User: The target is a bacterial endonuclease: MFYVYVLQSLKNGRLYTGSTNNLERRLSEHNAGQSKYTKHTAPFELVYKEVYNTRVDAFKREMFLKTGKGRDEIKKLLQAAVIQW

The starting design is a 93-residue minibinder: MREEIKEEIKKIYLEVINSKNPHEIAEKAEIAIDLAEKFMRSEGFSEESIEELKRKSRELREEIAKSDDPEEAQQLYMIAFRMIIKAFEEADQ

How does it sit?

Advisor: It uses helices 1 and 4. Binder Lys6, Ile9, Lys10, Phe81, Ile85 and Phe88 surround target Trp85, while binder Tyr13 and Ile17 rest on Gln79 in a target helix. Binder Gln75 and Arg82 hydrogen-bond to Gln8 on a target strand. All structures and binding outcomes here are predictions, unsupported by measurement.

User: What does Ile17→Val + Arg82→Ala do to the binder?

Advisor: The predicted effect is about neutral, so the start remains the incumbent. Val17 still meets target Gln79. Ala82 gives up the hydrogen bond to target Gln8 and the salt bridge to target Glu45; new packing, including binder Met78 against target Gln8, may compensate.

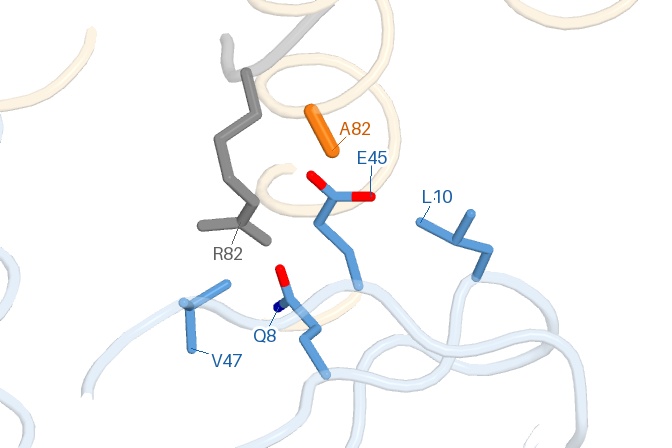
Arg82→Ala near target Gln8, Leu10, Glu45 and Val47, with the old side chain gray, the new orange and target residues blue. Only one of the repeated predictions is pictured each time, with dashes for its possible hydrogen bonds; the description keeps to bonds found in a majority of the models.

User: And Ile79→Phe + Phe88→Met?

Advisor: This variant is far inferior by the score and has no reliable placement. Ile79 ordinarily lies against target Leu10, and Phe88 against target Trp85. Crowding at the first site or losing the ring at the second could be responsible.

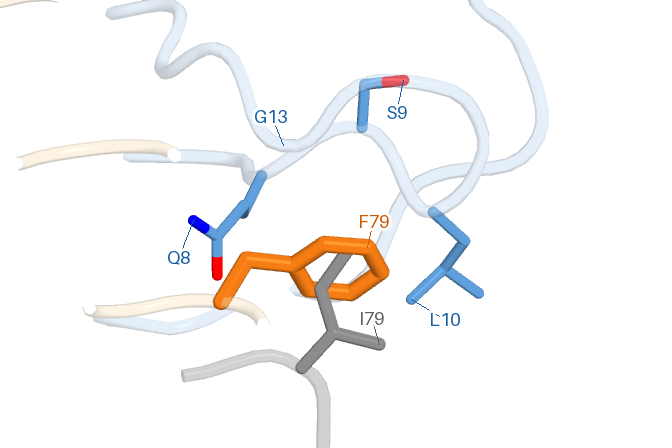
Ile79→Phe near target Gln8, Ser9, Leu10 and Gly13.

User: What about Met78→Lys + Phe88→Val?

Advisor: It is a poorer predicted binder, with uncertain docking. Lysine adds charge where methionine only grazes target Gln8 and Val82, and valine may be too short to cover target Trp85.

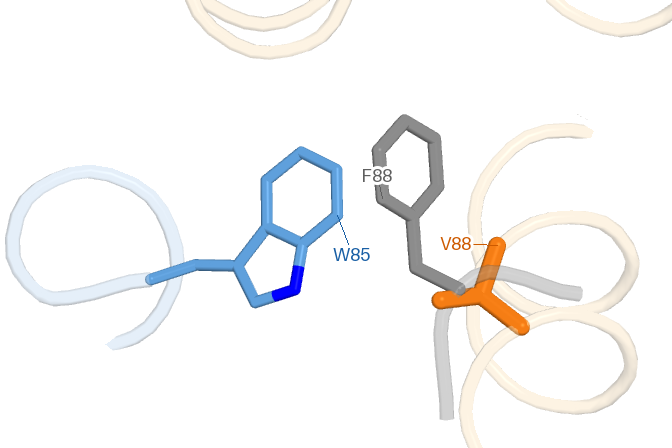
Phe88→Val beside target Trp85, overlaid on the earlier pose.

User: Lys6→Thr + Lys10→Leu?

Advisor: The pair is predicted to weaken binding greatly. Both lysines hydrogen-bond to the target's backbone, at Trp85 and Ile83 respectively. Losing those bonds may matter, though the new arrangement is too uncertain to tell.

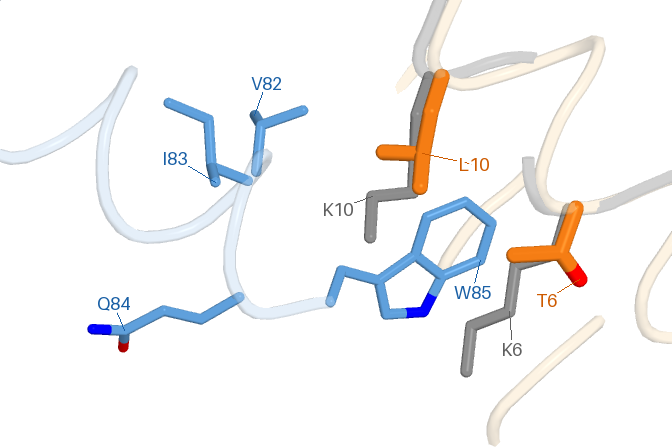
Lys6→Thr + Lys10→Leu near target Val82 through Trp85, overlaid on the earlier pose.

User: How does Gln75→Gly + Ile85→Met fare?

Advisor: It is superior by the score and becomes the incumbent. Gly75 drops the contact with target Gly13 but keeps the backbone hydrogen bond to target Gln8, and Met85 still lies against target Trp85. Binder Asp69 gains a salt bridge to target Arg14. Glycine may allow a closer approach, but neither substitution is tested alone.

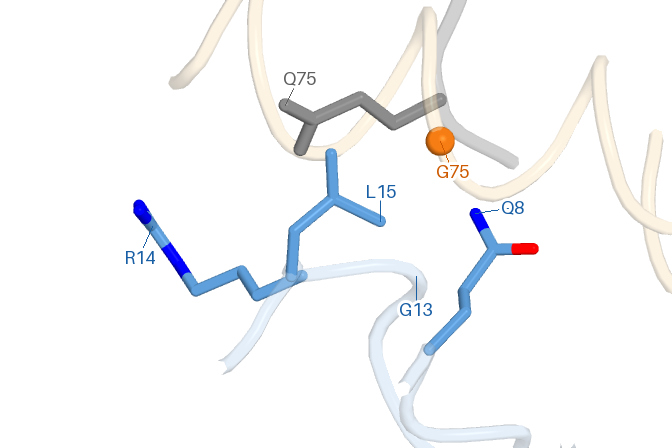
Gln75→Gly near target Gln8, Gly13, Arg14 and Leu15.

User: And Leu76→His + Phe88→Tyr?

Advisor: The predicted effect is positive, and both substitutions carry forward. His76 leaves target Gly13 but stays against target Asn12, a polar loop residue that may suit it. Tyr88 keeps an aromatic ring on target Trp85. Binder Gln74 also gains a hydrogen bond to target Lys75.

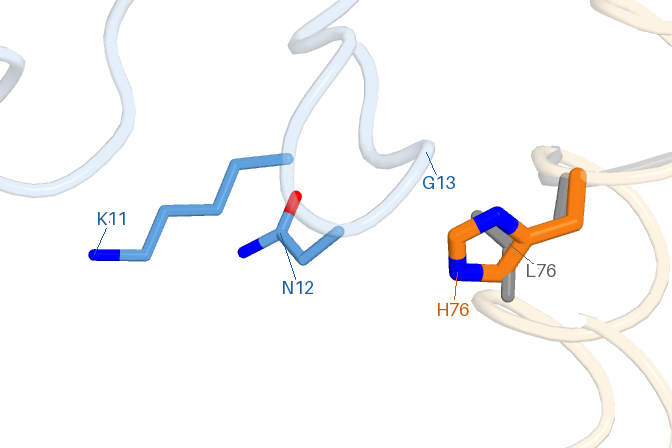
Leu76→His near target Lys11, Asn12 and Gly13.

User: What about Lys10→Met + Gly75→Ser?

Advisor: This is a much poorer predicted binder, without a dependable pose. Methionine cannot reproduce lysine's hydrogen bond to the backbone of target Ile83, and serine may crowd the approach to target Gln8.

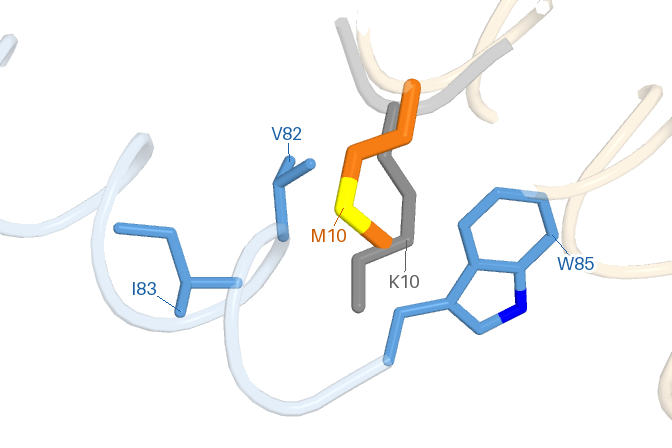
Lys10→Met near target Val82, Ile83 and Trp85.

User: Glu72→Leu + Met78→Glu?

Advisor: The predicted effect is strongly negative. Leu72 still touches target Arg14 but cannot pair with its charge, and binder Glu71 loses its salt bridge there too. Glu78 exchanges packing on target Leu15 for glancing contact, perhaps leaving its charge unsatisfied.

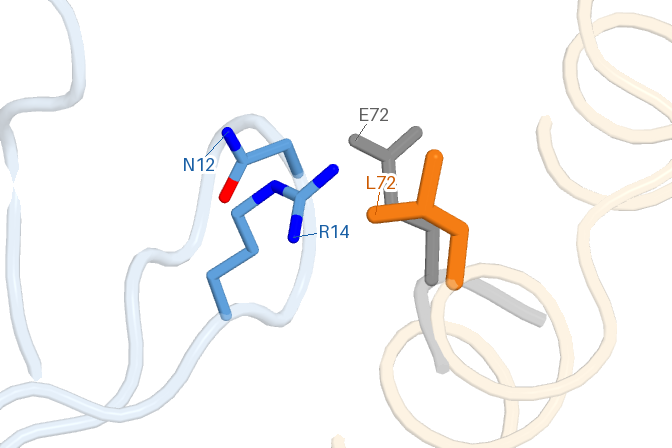
Glu72→Leu near target Asn12 and Arg14.

User: What happens with Gly75→Gln + Met78→Asn?

Advisor: Binding is predicted to weaken sharply. Gln75 presses against target Gly13 and Arg14 without the backbone bond to target Gln8, which the short Asn78 scarcely reaches. Binder Asp69 and Glu71 lose their salt bridges to target Arg14, suggesting that added bulk disturbs this patch.

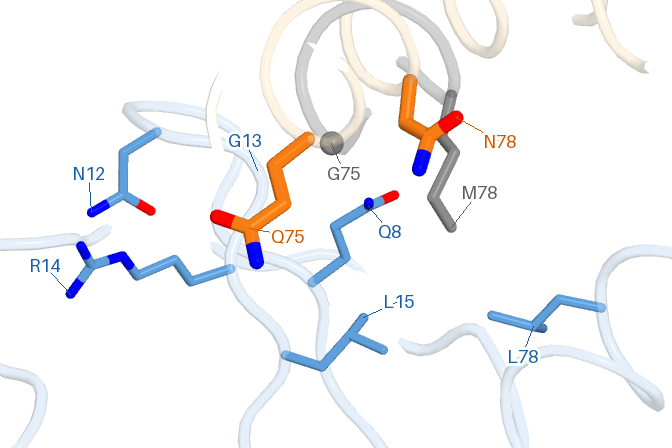
Gly75→Gln + Met78→Asn near target Gln8, Gly13, Arg14 and Leu15.

User: And Ile9→Leu + Leu14→Met?

Advisor: By the score, it is far inferior. Binder position 9 has no stable contact either way. Met14 keeps target Gln79 but trades target Ile83 for Lys76. Despite new contacts along that helix, binder Lys6 leaves target Trp85 and binder Lys10 loses its bond to target Ile83, so helix 1 may have shifted unfavorably.

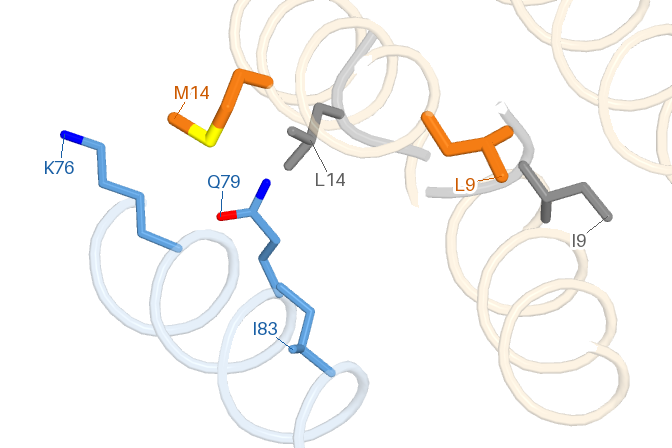
Ile9→Leu + Leu14→Met with target Lys76, Gln79 and Ile83.

User: Lys10→His + Arg82→Glu?

Advisor: This variant is a far poorer predicted binder, and its position is unresolved. Histidine may not reach the backbone of target Ile83, while glutamate would face like charge at target Glu45, formerly arginine's partner.

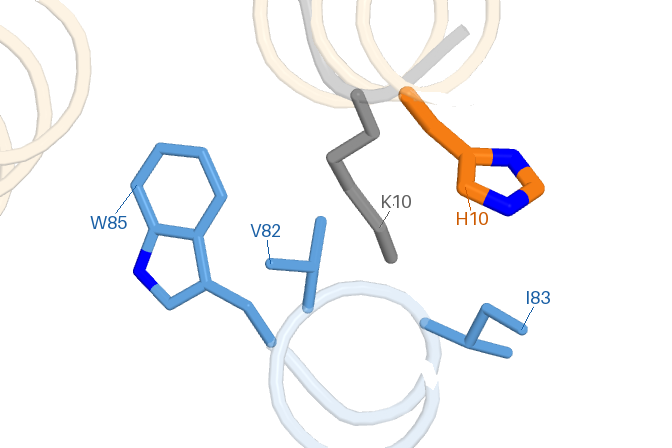
Lys10→His near target Val82, Ile83 and Trp85, overlaid on the earlier pose.

User: How about Lys6→Glu + Tyr13→Phe?

Advisor: It has a large negative predicted effect. The charge reverses beside target Trp85, and the ring against target Gln79 and Val82 loses its hydroxyl. Without a trustworthy pose, the cause stays open.

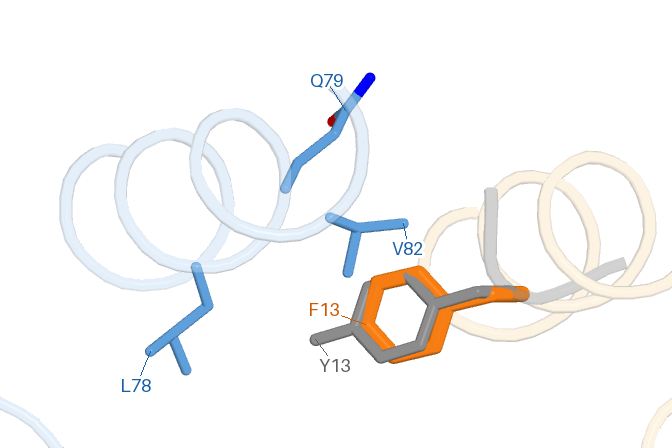
Tyr13→Phe near target Leu78, Gln79 and Val82.

User: Met78→Leu + Met85→Ser?

Advisor: These are predicted to weaken binding substantially, and no clear docking emerges. Branched leucine may fit target Leu15 less well than methionine, and small, polar serine probably leaves target Trp85 less covered.

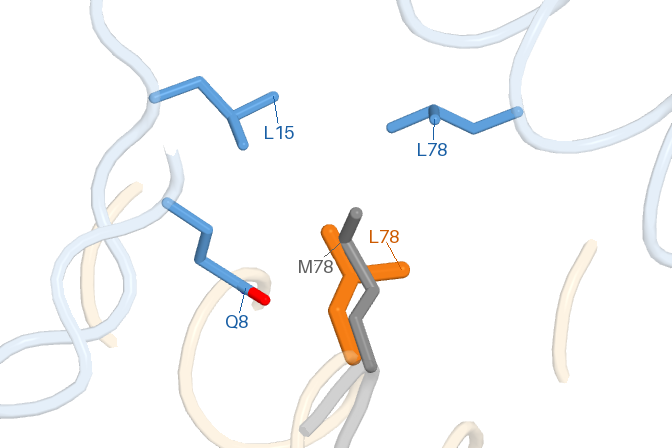
Met78→Leu near target Gln8, Leu15 and Leu78.

User: And Ile17→Met + Met78→Gln?

Advisor: It is a better predicted binder and replaces the incumbent. Met17 leaves target Lys75 and only brushes target Gln79. Gln78 trades packing on target Leu15 for a hydrogen bond to target Gln8. A neutral amide longer than asparagine may suit this spot, although every substitution here comes paired with another.

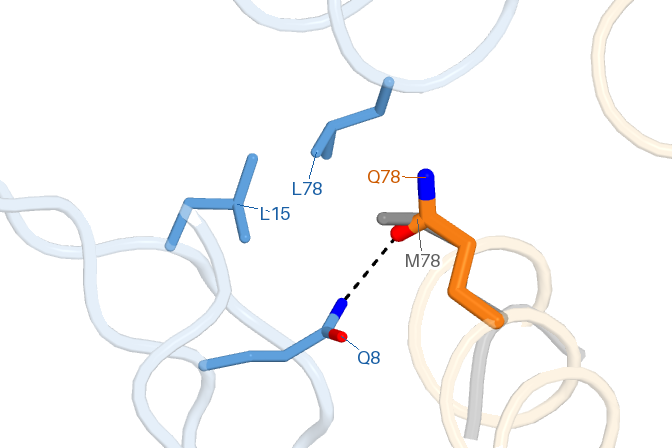
Met78→Gln near target Gln8, Leu15 and Leu78.

User: What does Met17→Tyr + Arg82→Thr do?

Advisor: It is markedly inferior by the score. Tyr17 gains a hydrogen bond to the backbone of target Lys75, but Thr82 loses arginine's bonds to target Gln8 and Glu45, and binder Gly75 also releases target Gln8. Since Ala82 is tolerated in an earlier variant, losing arginine may not be the whole explanation.

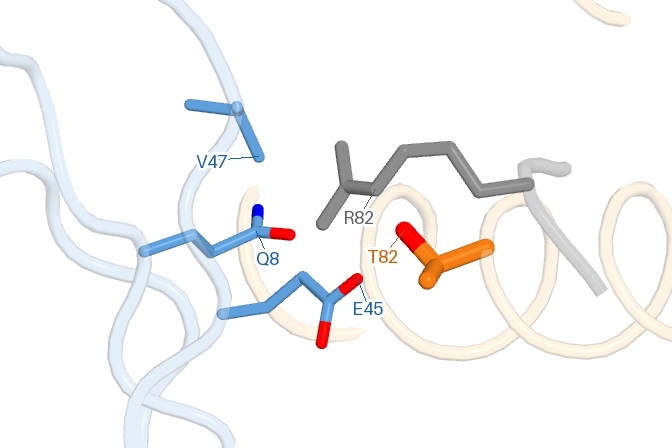
Arg82→Thr near target Gln8, Glu45 and Val47.

User: Lys6→Gly + Glu71→Arg?

Advisor: The predicted effect is negative. Gly6 hardly contacts target Trp85, and Arg71 replaces a salt bridge to target Arg14 with a close, probably repulsive, positive charge.

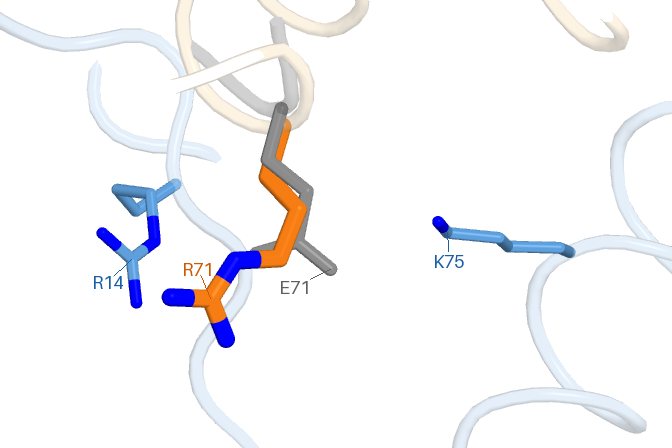
Glu71→Arg near target Arg14 and Lys75.

User: Which design is best overall?

Advisor: The incumbent, carrying Ile17→Met + Gln75→Gly + Leu76→His + Met78→Gln + Ile85→Met + Phe88→Tyr, is far superior to the start by the score, with a confidently predicted interface.

Its sequence is: MREEIKEEIKKIYLEVMNSKNPHEIAEKAEIAIDLAEKFMRSEGFSEESIEELKRKSRELREEIAKSDDPEEAQGHYQIAFRMIMKAYEEADQ

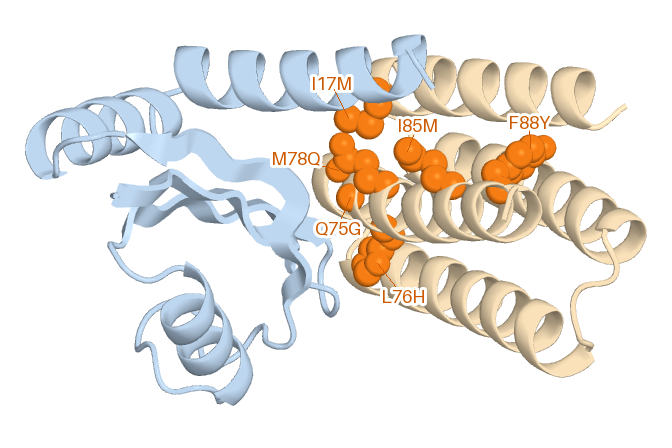
The final complex, with the target pale blue, the binder pale orange and substituted side chains as orange spheres.

User: What does this target want from a binder?

Advisor: The predictions favor enclosing target Trp85 with aromatic and long side chains: binder Phe81, Met85, Tyr88, Lys6 and Lys10, the last also bonding to the target's backbone. Binder Tyr13 and Leu14 cover the adjoining target helix.

Target Gln8 is best served by hydrogen bonds from the binder's Gly75 backbone, Gln78 and Arg82, which also pairs with target Glu45. Target Arg14 favors acids at binder positions 69, 71 and 72, while binder His76 and Ile79 meet target Asn12 and Leu10.

With the caution that all substitutions come in pairs, the predictions disfavor shrinking the side chains around target Trp85, removing acids near target Arg14, adding bulk at binder position 75 and replacing binder Lys10.